# An antibody Fv against a DUF4364 family protein

The starting design is an antibody Fv that rests loops from both of its chains against the target, a DUF4364 family protein. Nothing here has been made or assayed: every structure and binding effect is a computed prediction.

Target sequence: MEQEEIVLCGSSAYTKKFYLNPLFNGLPEGIKEDLNILCVLYTEDIGGTLQLIFDKKGTLNFRTECEDGDFFYDEIGSVLKIKQMQREKTELFESLEMYYRVFFLGEEFTEDKED

Starting design: VH: EVQLVESGGGLVQPGGSLRLSCAASGFTDNPYSTNWVRQAPGKGLEWVGEIRVVGSSSTTHYAESVKGRFTISRDDSKNSLYLQMNSLKTEDTAVYYCARVEYPSNFFKNGGAIMGPWGQGTTVTVSS VL: DIVMTQTPLSLSVTPGQPASISCKSSQSLNKYNSFTYLNWVLQKPGQSPQRLIYEVSNRYSGVPDRFSGSGSGTDFTLKISRVEAEDVGVYYCMQLEERLTFGQGTKLEIK

Folding the sequences together gives this model.
């Protein structure tokens, strides 16, 4: 009954690099480019690390961390930036959740939300 | 690390069927892909198919040369995967290996894809 | 599928001399990742493949330091600084970026 979180992608201000989980290489190229840009811009502005993670229900969440003693990490900016990304990229994130539910959780592709 | 042991190989006539097993020793919380890879006598390595396991869900993919004839399945109670081979042809003669790739949840510590140890292989001979 | 092309396909080396094996991929292995999922495996005579190098240049535990990997993008190289008798076998490059594909193999023999 244990269920797993799965990291979609992430970036680090410490390494200045973007990571995409190879399990998601089947995503359209434009989507992969958008994830790269979105994650790198976050860590350039805020610092620390960012990971986009699917939970066991297939919902996409944001995990942020910083190293001990990182005086450059913008804790207040982190909250504001994540909220901004969630508003501005709602369609992107909803399409990613649908993709994950269909291809990884084995759900049928439906638009029925009333059931 | 998860260790893999293949079994179930043998001699079979063309058109016959055979089921191979890939038994895993150990468990992982990481998503993984277990791949069937075969090697015909004197030839290189050829990918046959995979099963990707994410939590309780799994998906399968197959090489074109075996699609429709081979099916990968799992049995969690035995910590095992199976390759069901139907309508076998002489060109399916090979040593069959299973090999696992894990996708750890922390890229910054473990990388994004880690190959585990290969099994010892099991031999399938398809001959009249 | 990503096609992996190895050269040479066969290599005969005097013990103690260096060896070099080239692997080229049909497309870049680090387009959207900072990690390059290019591995090398060795299949000794009569054995199953064994892991040698991961992520271009990192040796698996127990692999001697005379083995080194390098490269980026589409061009990768495995080098053995001083070939020993135990190094005989077939070397494969492979990629983990998508469904597994392998080079044709390079057979290393001792002169």
């Amino acid at each position: 009954m244990e269920q797993e979180e799965i990291v979609l992608c992430g970036s680090s201000a410490y390494t200045k690099k973007f990571y995409l989980n190879p399990l998601f290489n089947g995503l359209p190229e434009g989507i992969k480019e958008d994830l790269n840009i979105l994650c790198v811009l976050y860590t350039e502005d805020i610092g620390g690390t960012l990971q986009l993670i699917f939970d066991k229900k297939g919902t996409l969440n944001f995990r942020t961390e910083c190293e001990d003693g990182d005086f450059f990490y913008d804790e207040i900016g982190s909250v504001l930036k994540i909220k901004q990304m969630q508003r501005e990229k709602t369609e992107l994130f909803e399409s990613l959740e649908m993709y994950y539910r269909v291809f990884f959780l084995g759900e049928e592709f439906t638009e029925d939300k009333e059931d | 690390e998860v260790q893999l042991v293949e079994s179930g190989g043998g001699l079979v006539q063309p058109g016959g069927s055979l089921r191979l097993s890939c038994a895993a020793s150990g468990f992982t919380d990481n998503p993984y892909s277990t791949n069937w890879v075969r090697q015909a006598p004197g030839k290189g390595l050829e990918w046959v198919g995979e099963i990707r396991v994410v939590g309780s869900s799994s998906t399968t993919h197959y090489a074109e040369s075996v699609k429709g004839r081979f099916t990968i399945s799992r049995d969690d109670s035995k910590n095992s995967l199976y390759l069901q081979m139907n309508s076998l042809k002489t060109e399916d003669t090979a040593v069959y290996y299973c090999a696992r790739v894990e996708y750890p949840s922390n890229f910054f510590k473990n990388g994004g894809a880690i190959m585990g140890p290969w099994g010892q292989g099991t031999t399938v001979t398809v001959s009249s | 599928d990503i096609v992996m092309t190895q050269t040479p396909l066969s290599l005969s080396v005097t013990p103690g001399q260096p060896a070099s094996i080239s692997c080229k991929s049909s497309q870049s292995l680090n387009k959207y990742n900072s990690f390059t999922y290019l591995n090398w495996v060795l299949q000794k005579p009569g054995q199953s493949p064994q892991r040698l190098i991961y992520e271009v240049s990192n040796r698996y535990s127990g692999v001697p330091d005379r083995f080194s990997g390098s490269g980026s993008g589409t061009d990768f190289t495995l080098k053995i600084s001083r070939v020993e008798a135990e190094d005989v076998g077939v070397y494969y490059c492979m990629q983990l970026e998508e469904r597994l594909t392998f080079g044709q193999g390079t057979k290393l023999e001792i002169k």

Numbering runs sequentially along each chain. Heavy-chain Y103 and light-chain Y37 meet at P22 in a target loop, while heavy-chain F107 and F108 lie on the strands around target Y19. Light-chain N33 and S34 hydrogen-bond to the target backbone at L20 and F18, and light-chain Y32 leans on a target helix. Heavy-chain CDR-H2 reaches target I6, L23, F104 and L105. Each variant is compared with the parent sequence, the best design up to that point.

## The heavy-chain loops and CDR-L3

What happens when we make heavy-chain R52->I + heavy-chain F108->D? The variant is predicted to bind better and becomes the parent sequence. Isoleucine sits against target L23, as arginine did. Phenylalanine covered target S11, S12, Y19, T49 and Q51, whereas aspartate hydrogen-bonds to S12 and T15. Nearby, the backbone of heavy-chain S105 gains a hydrogen bond to target Q51. A small polar group plausibly suits this hydroxyl-rich patch, though this pair alone cannot tell us which edit helps.

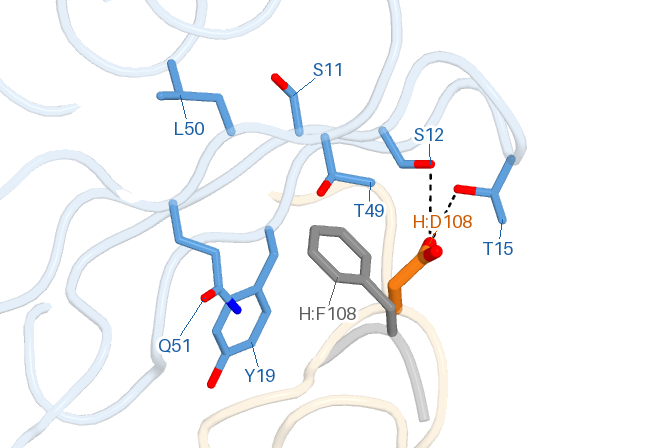
Heavy-chain F108->D, with the old side chain gray, the new one orange, and target residues including S12, T15 and Y19 blue. Here and below, any dashes link polar atoms that lie close in one sampled model; some don't hold up in repeat predictions, and the text doesn't count them.

How does heavy-chain F107->P fare next door? It is predicted to be neutral, and the parent sequence stands. The aromatic ring touched target G10, S11, Y19 and Q51; proline keeps only Y19, and heavy-chain D108 loses its hydrogen bonds. The contacts do not explain why this costs so little.

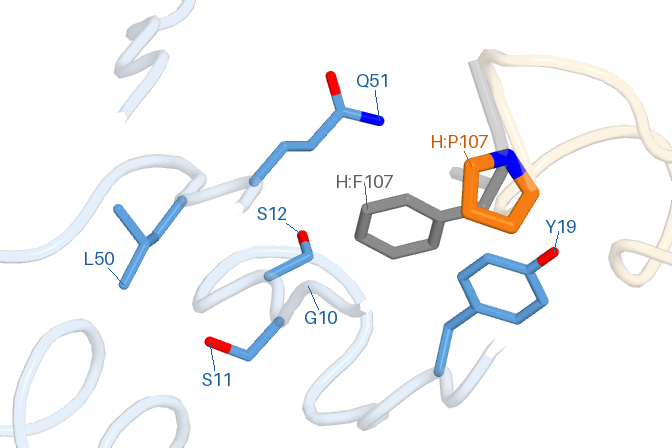
Heavy-chain F107->P beside target G10, S11, Y19 and Q51.

What does light-chain L96->I do? This edit is predicted to be beneficial and is carried forward. Either side chain only grazes target P22, but heavy-chain A113 now settles against that proline, and heavy-chain T59 against target F104. We can infer an indirect effect, perhaps because moving the side chain's branch point adjusts how the loops sit.

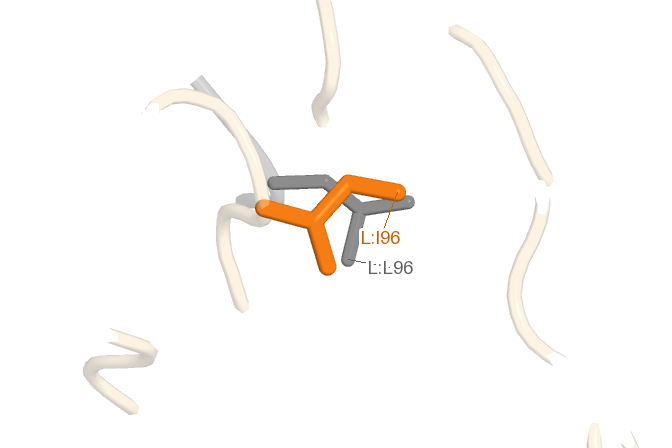
Light-chain L96->I, with no target residue near enough to be drawn.

## CDR-L1 and CDR-H3

What should we expect from heavy-chain S105->G + heavy-chain D108->Y + light-chain S34->T? Predicted binding is far worse, so the parent sequence stays. Glycine retains the backbone hydrogen bond to target Q51, and threonine retains those to target F18, though it no longer packs against that residue. Tyrosine gives up aspartate's bonds to target S12 and T15 and merely brushes the surface. The recently gained contacts of heavy-chain T59 and A113 also disappear. A poorly seated tyrosine is one candidate cause.

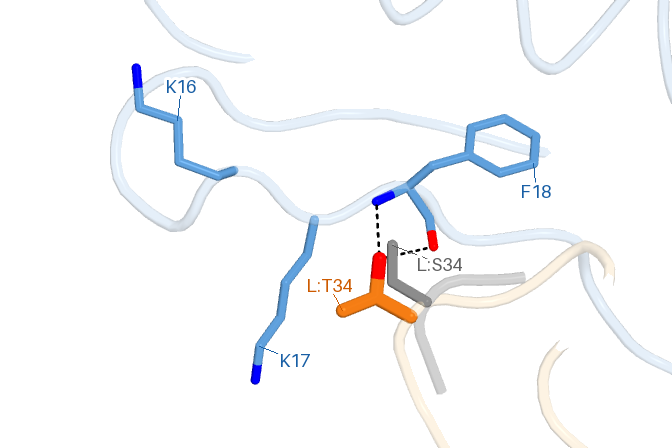
Light-chain S34->T beside target K16, K17 and F18.

And heavy-chain Y103->W + heavy-chain G111->A + light-chain Y32->R? The combination is predicted to be strongly deleterious and is dropped. It has no reliable pose, so we can reason only from the parent. There, heavy-chain Y103 covers target N21, P22 and L23, heavy-chain G111 skims target Y19, and light-chain Y32 lies along target E29, K32 and E33, hydrogen-bonding to E29. Added bulk in CDR-H3 or the loss of a flat ring on the helix might be responsible.

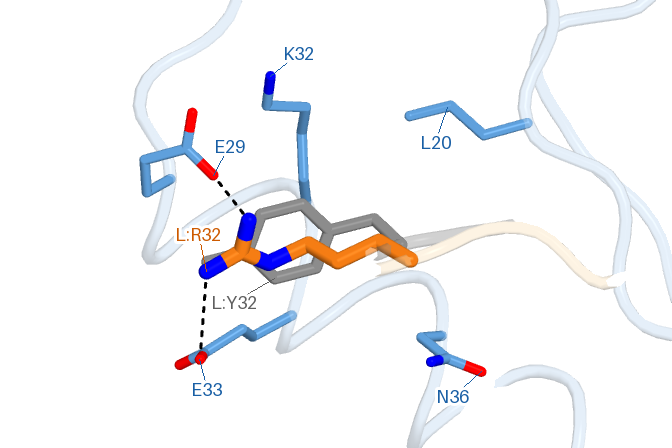
Light-chain Y32->R near target E29, K32 and E33.

Where does heavy-chain S57->E + heavy-chain G111->A + light-chain S34->I take us? This variant is predicted to bind much worse and is set aside, again without a trustworthy placement. In the parent, heavy-chain S57 touches target L105, and light-chain S34 fits against target K17 and F18. Glutamate would bring charge beside a leucine, and isoleucine has no hydroxyl to offer the target backbone. The alanine, shared with the previous variant, is also suspect.

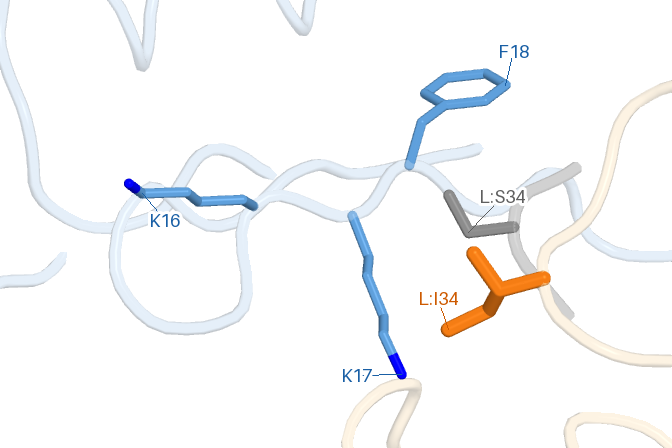
Light-chain S34->I next to target K16, K17 and F18.

What about heavy-chain D108->Y + light-chain S34->Y + light-chain Y37->H? These edits are predicted to be highly deleterious, and none is kept. Their new contacts are too uncertain to read. Large rings replace the small residues that hydrogen-bonded to target S12, T15 and F18, while a smaller, more polar ring replaces the tyrosine on target P22. Crowding is a reasonable guess.

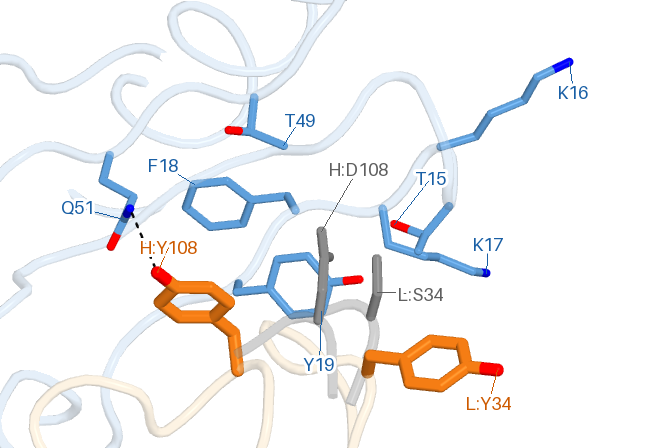
Light-chain S34->Y + heavy-chain D108->Y among target residues including T15, K17, F18 and Y19.

What does heavy-chain D108->F do by itself? It is predicted to bind far worse, so aspartate stays. Phenylalanine lies against target S11, S12 and T49 but cannot make aspartate's hydrogen bonds to S12 and T15. This isolates the position and suggests that aspartate contributed to the first variant's gain. Remember, though, that heavy-chain F107->P lost the same bonds at no clear cost. The likelier problem is a bulky nonpolar ring on a polar patch.

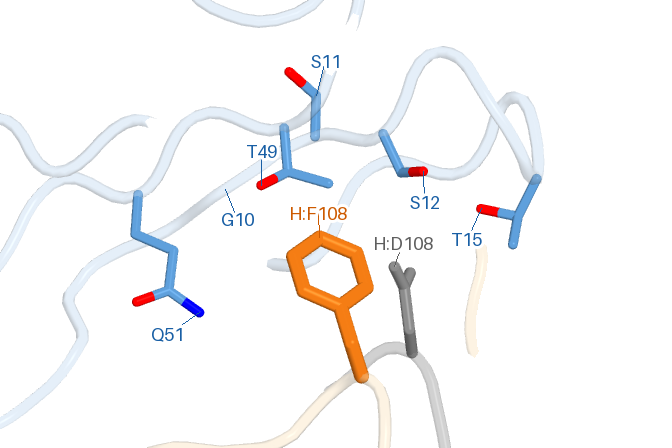
Heavy-chain D108->F facing target S11, S12, T15 and T49.

## CDR-H1 and the loop around target P22

How would you rank heavy-chain D29->V + heavy-chain D108->Y + light-chain Y37->R? The set is predicted to be strongly deleterious, leaving the parent sequence in place. Valine, like the aspartate before it, hardly reaches the target's N-terminus. Arginine keeps contact with target P22 and adds a hydrogen bond to the backbone of target L20. The new tyrosine rests on target Y19 instead of bonding to S12 and T15, and heavy-chain F107 shifts from target G10, S11 and Q51 to N21. That fits an aversion to rings at heavy-chain 108, without clearing the other edits.

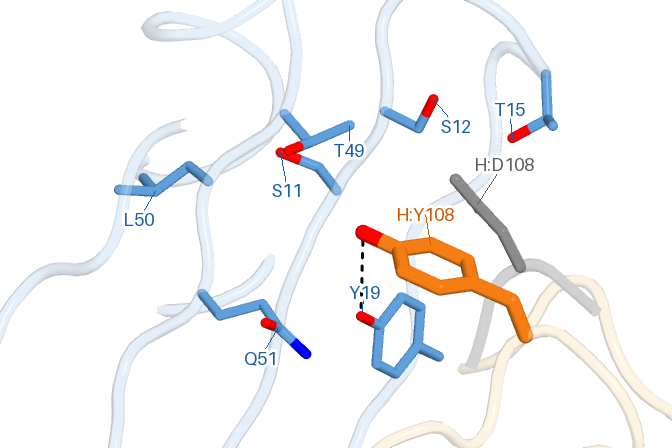
Heavy-chain D108->Y near target S12, T15, Y19 and Q51.

What follows from heavy-chain P31->N + light-chain I96->V? The pair is predicted to bind worse and is not retained. Asparagine meets target I6 as proline did, and valine remains at the fringe of target P22, but heavy-chain T59 leaves target F104. Losing proline's rigidity or some of isoleucine's volume may alter how the loops are held.

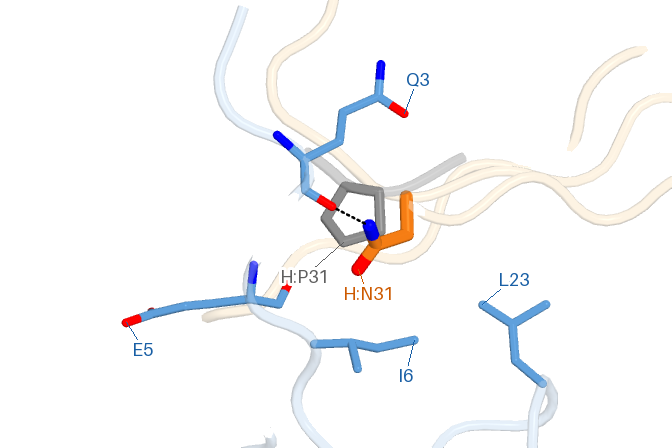
Heavy-chain P31->N beside target Q3, E5, I6 and L23.

What is the effect of heavy-chain Y103->L alone? It is predicted to be severely deleterious, and tyrosine remains. The parent's ring spans target N21, P22 and L23; with leucine, no dependable pose emerges. Aromatic faces often stack well on proline, so hydrophobicity alone is probably insufficient here. The earlier tryptophan variant hints that ring size matters too, although it carried other edits.

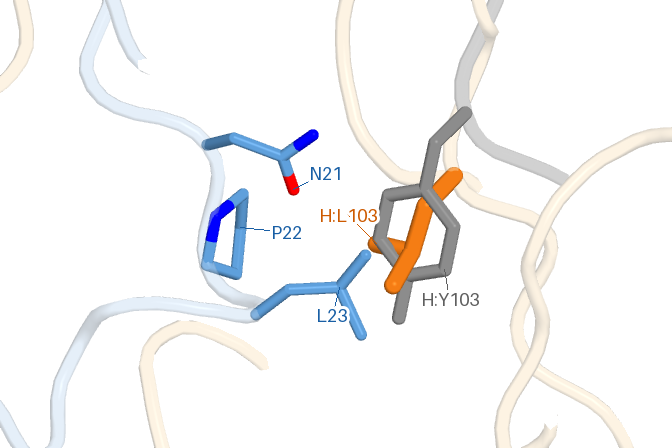
Heavy-chain Y103->L with target N21, P22 and L23.

## CDR-H3 and the target's strands

How does heavy-chain P31->E + heavy-chain F107->L + light-chain I96->T compare? It is predicted to bind much worse and is discarded. Leucine touches the same target residues as phenylalanine, glutamate reaches target L23 as well as I6, and threonine still only grazes target P22. Heavy-chain D108 loses its hydrogen bonds. Heavy-chain V54 replaces T59 on target F104, with that threonine now bonding to the backbone of target F103. These exchanges do not readily explain so large a drop; putting polar residues at two nonpolar positions might.

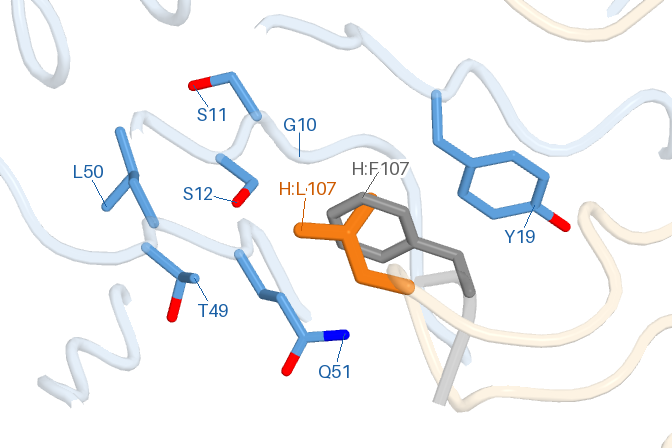
Heavy-chain F107->L against target G10, S11, Y19 and Q51.

What do we get from heavy-chain F107->T + light-chain S34->R? A strongly deleterious effect is predicted, and the parent sequence is unchanged. The variant cannot be placed with confidence. Threonine removes the ring beside target Y19, and arginine puts a long cation where serine nestled against target K17 and F18. Since proline could replace that ring, suspicion leans toward arginine, but neither edit is isolated.

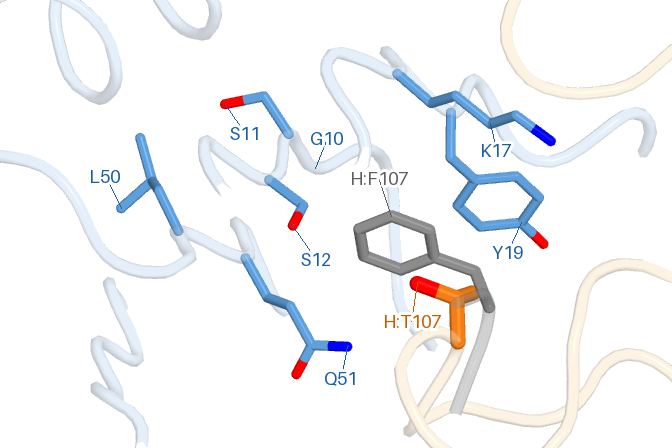
Heavy-chain F107->T, laid onto the parent's pose, near target G10, S11, Y19 and Q51.

What happens with heavy-chain D29->N + heavy-chain F107->P + light-chain N30->G? The variant is predicted to bind better, and all three edits are adopted. Heavy-chain 29 trades faint contact with target M1 and Q3 for faint contact with E4. Proline gives up phenylalanine's packing and just skims target T49, Q51 and E65, while heavy-chain D108 again loses its hydrogen bonds. Light-chain 30 has no lasting target contact before or after. The contacts do not account for the gain, though proline and glycine could favor different loop shapes.

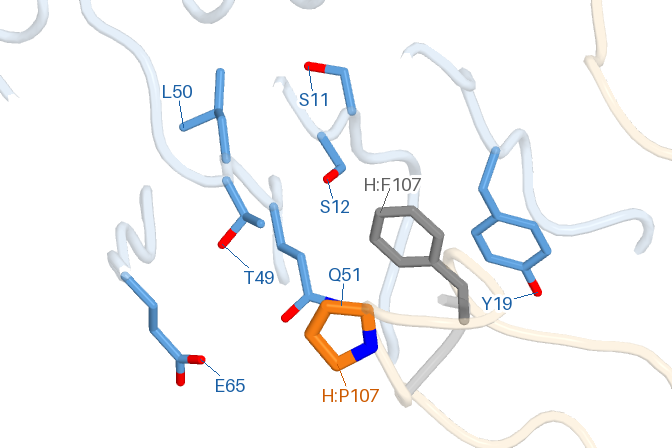
Heavy-chain F107->P with target Y19, T49, Q51 and E65.

## The whole interface

That variant is the best overall and is predicted to bind far better than the start, in a confidently modelled pose. It carries heavy-chain D29->N + R52->I + F107->P + F108->D and light-chain N30->G + L96->I.

Final design: VH: EVQLVESGGGLVQPGGSLRLSCAASGFTNNPYSTNWVRQAPGKGLEWVGEIIVVGSSSTTHYAESVKGRFTISRDDSKNSLYLQMNSLKTEDTAVYYCARVEYPSNPDKNGGAIMGPWGQGTTVTVSS VL: DIVMTQTPLSLSVTPGQPASISCKSSQSLGKYNSFTYLNWVLQKPGQSPQRLIYEVSNRYSGVPDRFSGSGSGTDFTLKISRVEAEDVGVYYCMQIEERLTFGQGTKLEIK

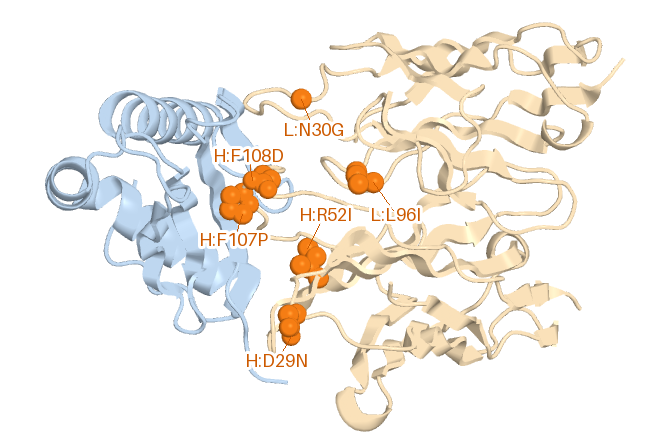
The final complex, with the target pale blue, the binder pale orange, and side chains that differ from the start as orange spheres.

So what does this target want? The predictions favor a binder built around target residues K17 to L23. Heavy-chain 103 is best left as tyrosine over target P22 and L23, with light-chain Y37 alongside. Small, polar light-chain N33 and S34 hold the target backbone, and light-chain Y32 covers the helix. Every variant enlarging light-chain S34 or heavy-chain G111 fares badly, though always with other edits present. Heavy-chain P31, I52, V54, S57 and T59 supply modestly sized side chains for the target's hydrophobic I6, L23, F104 and L105.

The predictions also favor isoleucine at light-chain 96 and aspartate at heavy-chain 108, while heavy-chain 107 accepts proline despite losing contact. The clearest things to avoid are an aromatic ring at heavy-chain 108 and leucine in place of the tyrosine at heavy-chain 103.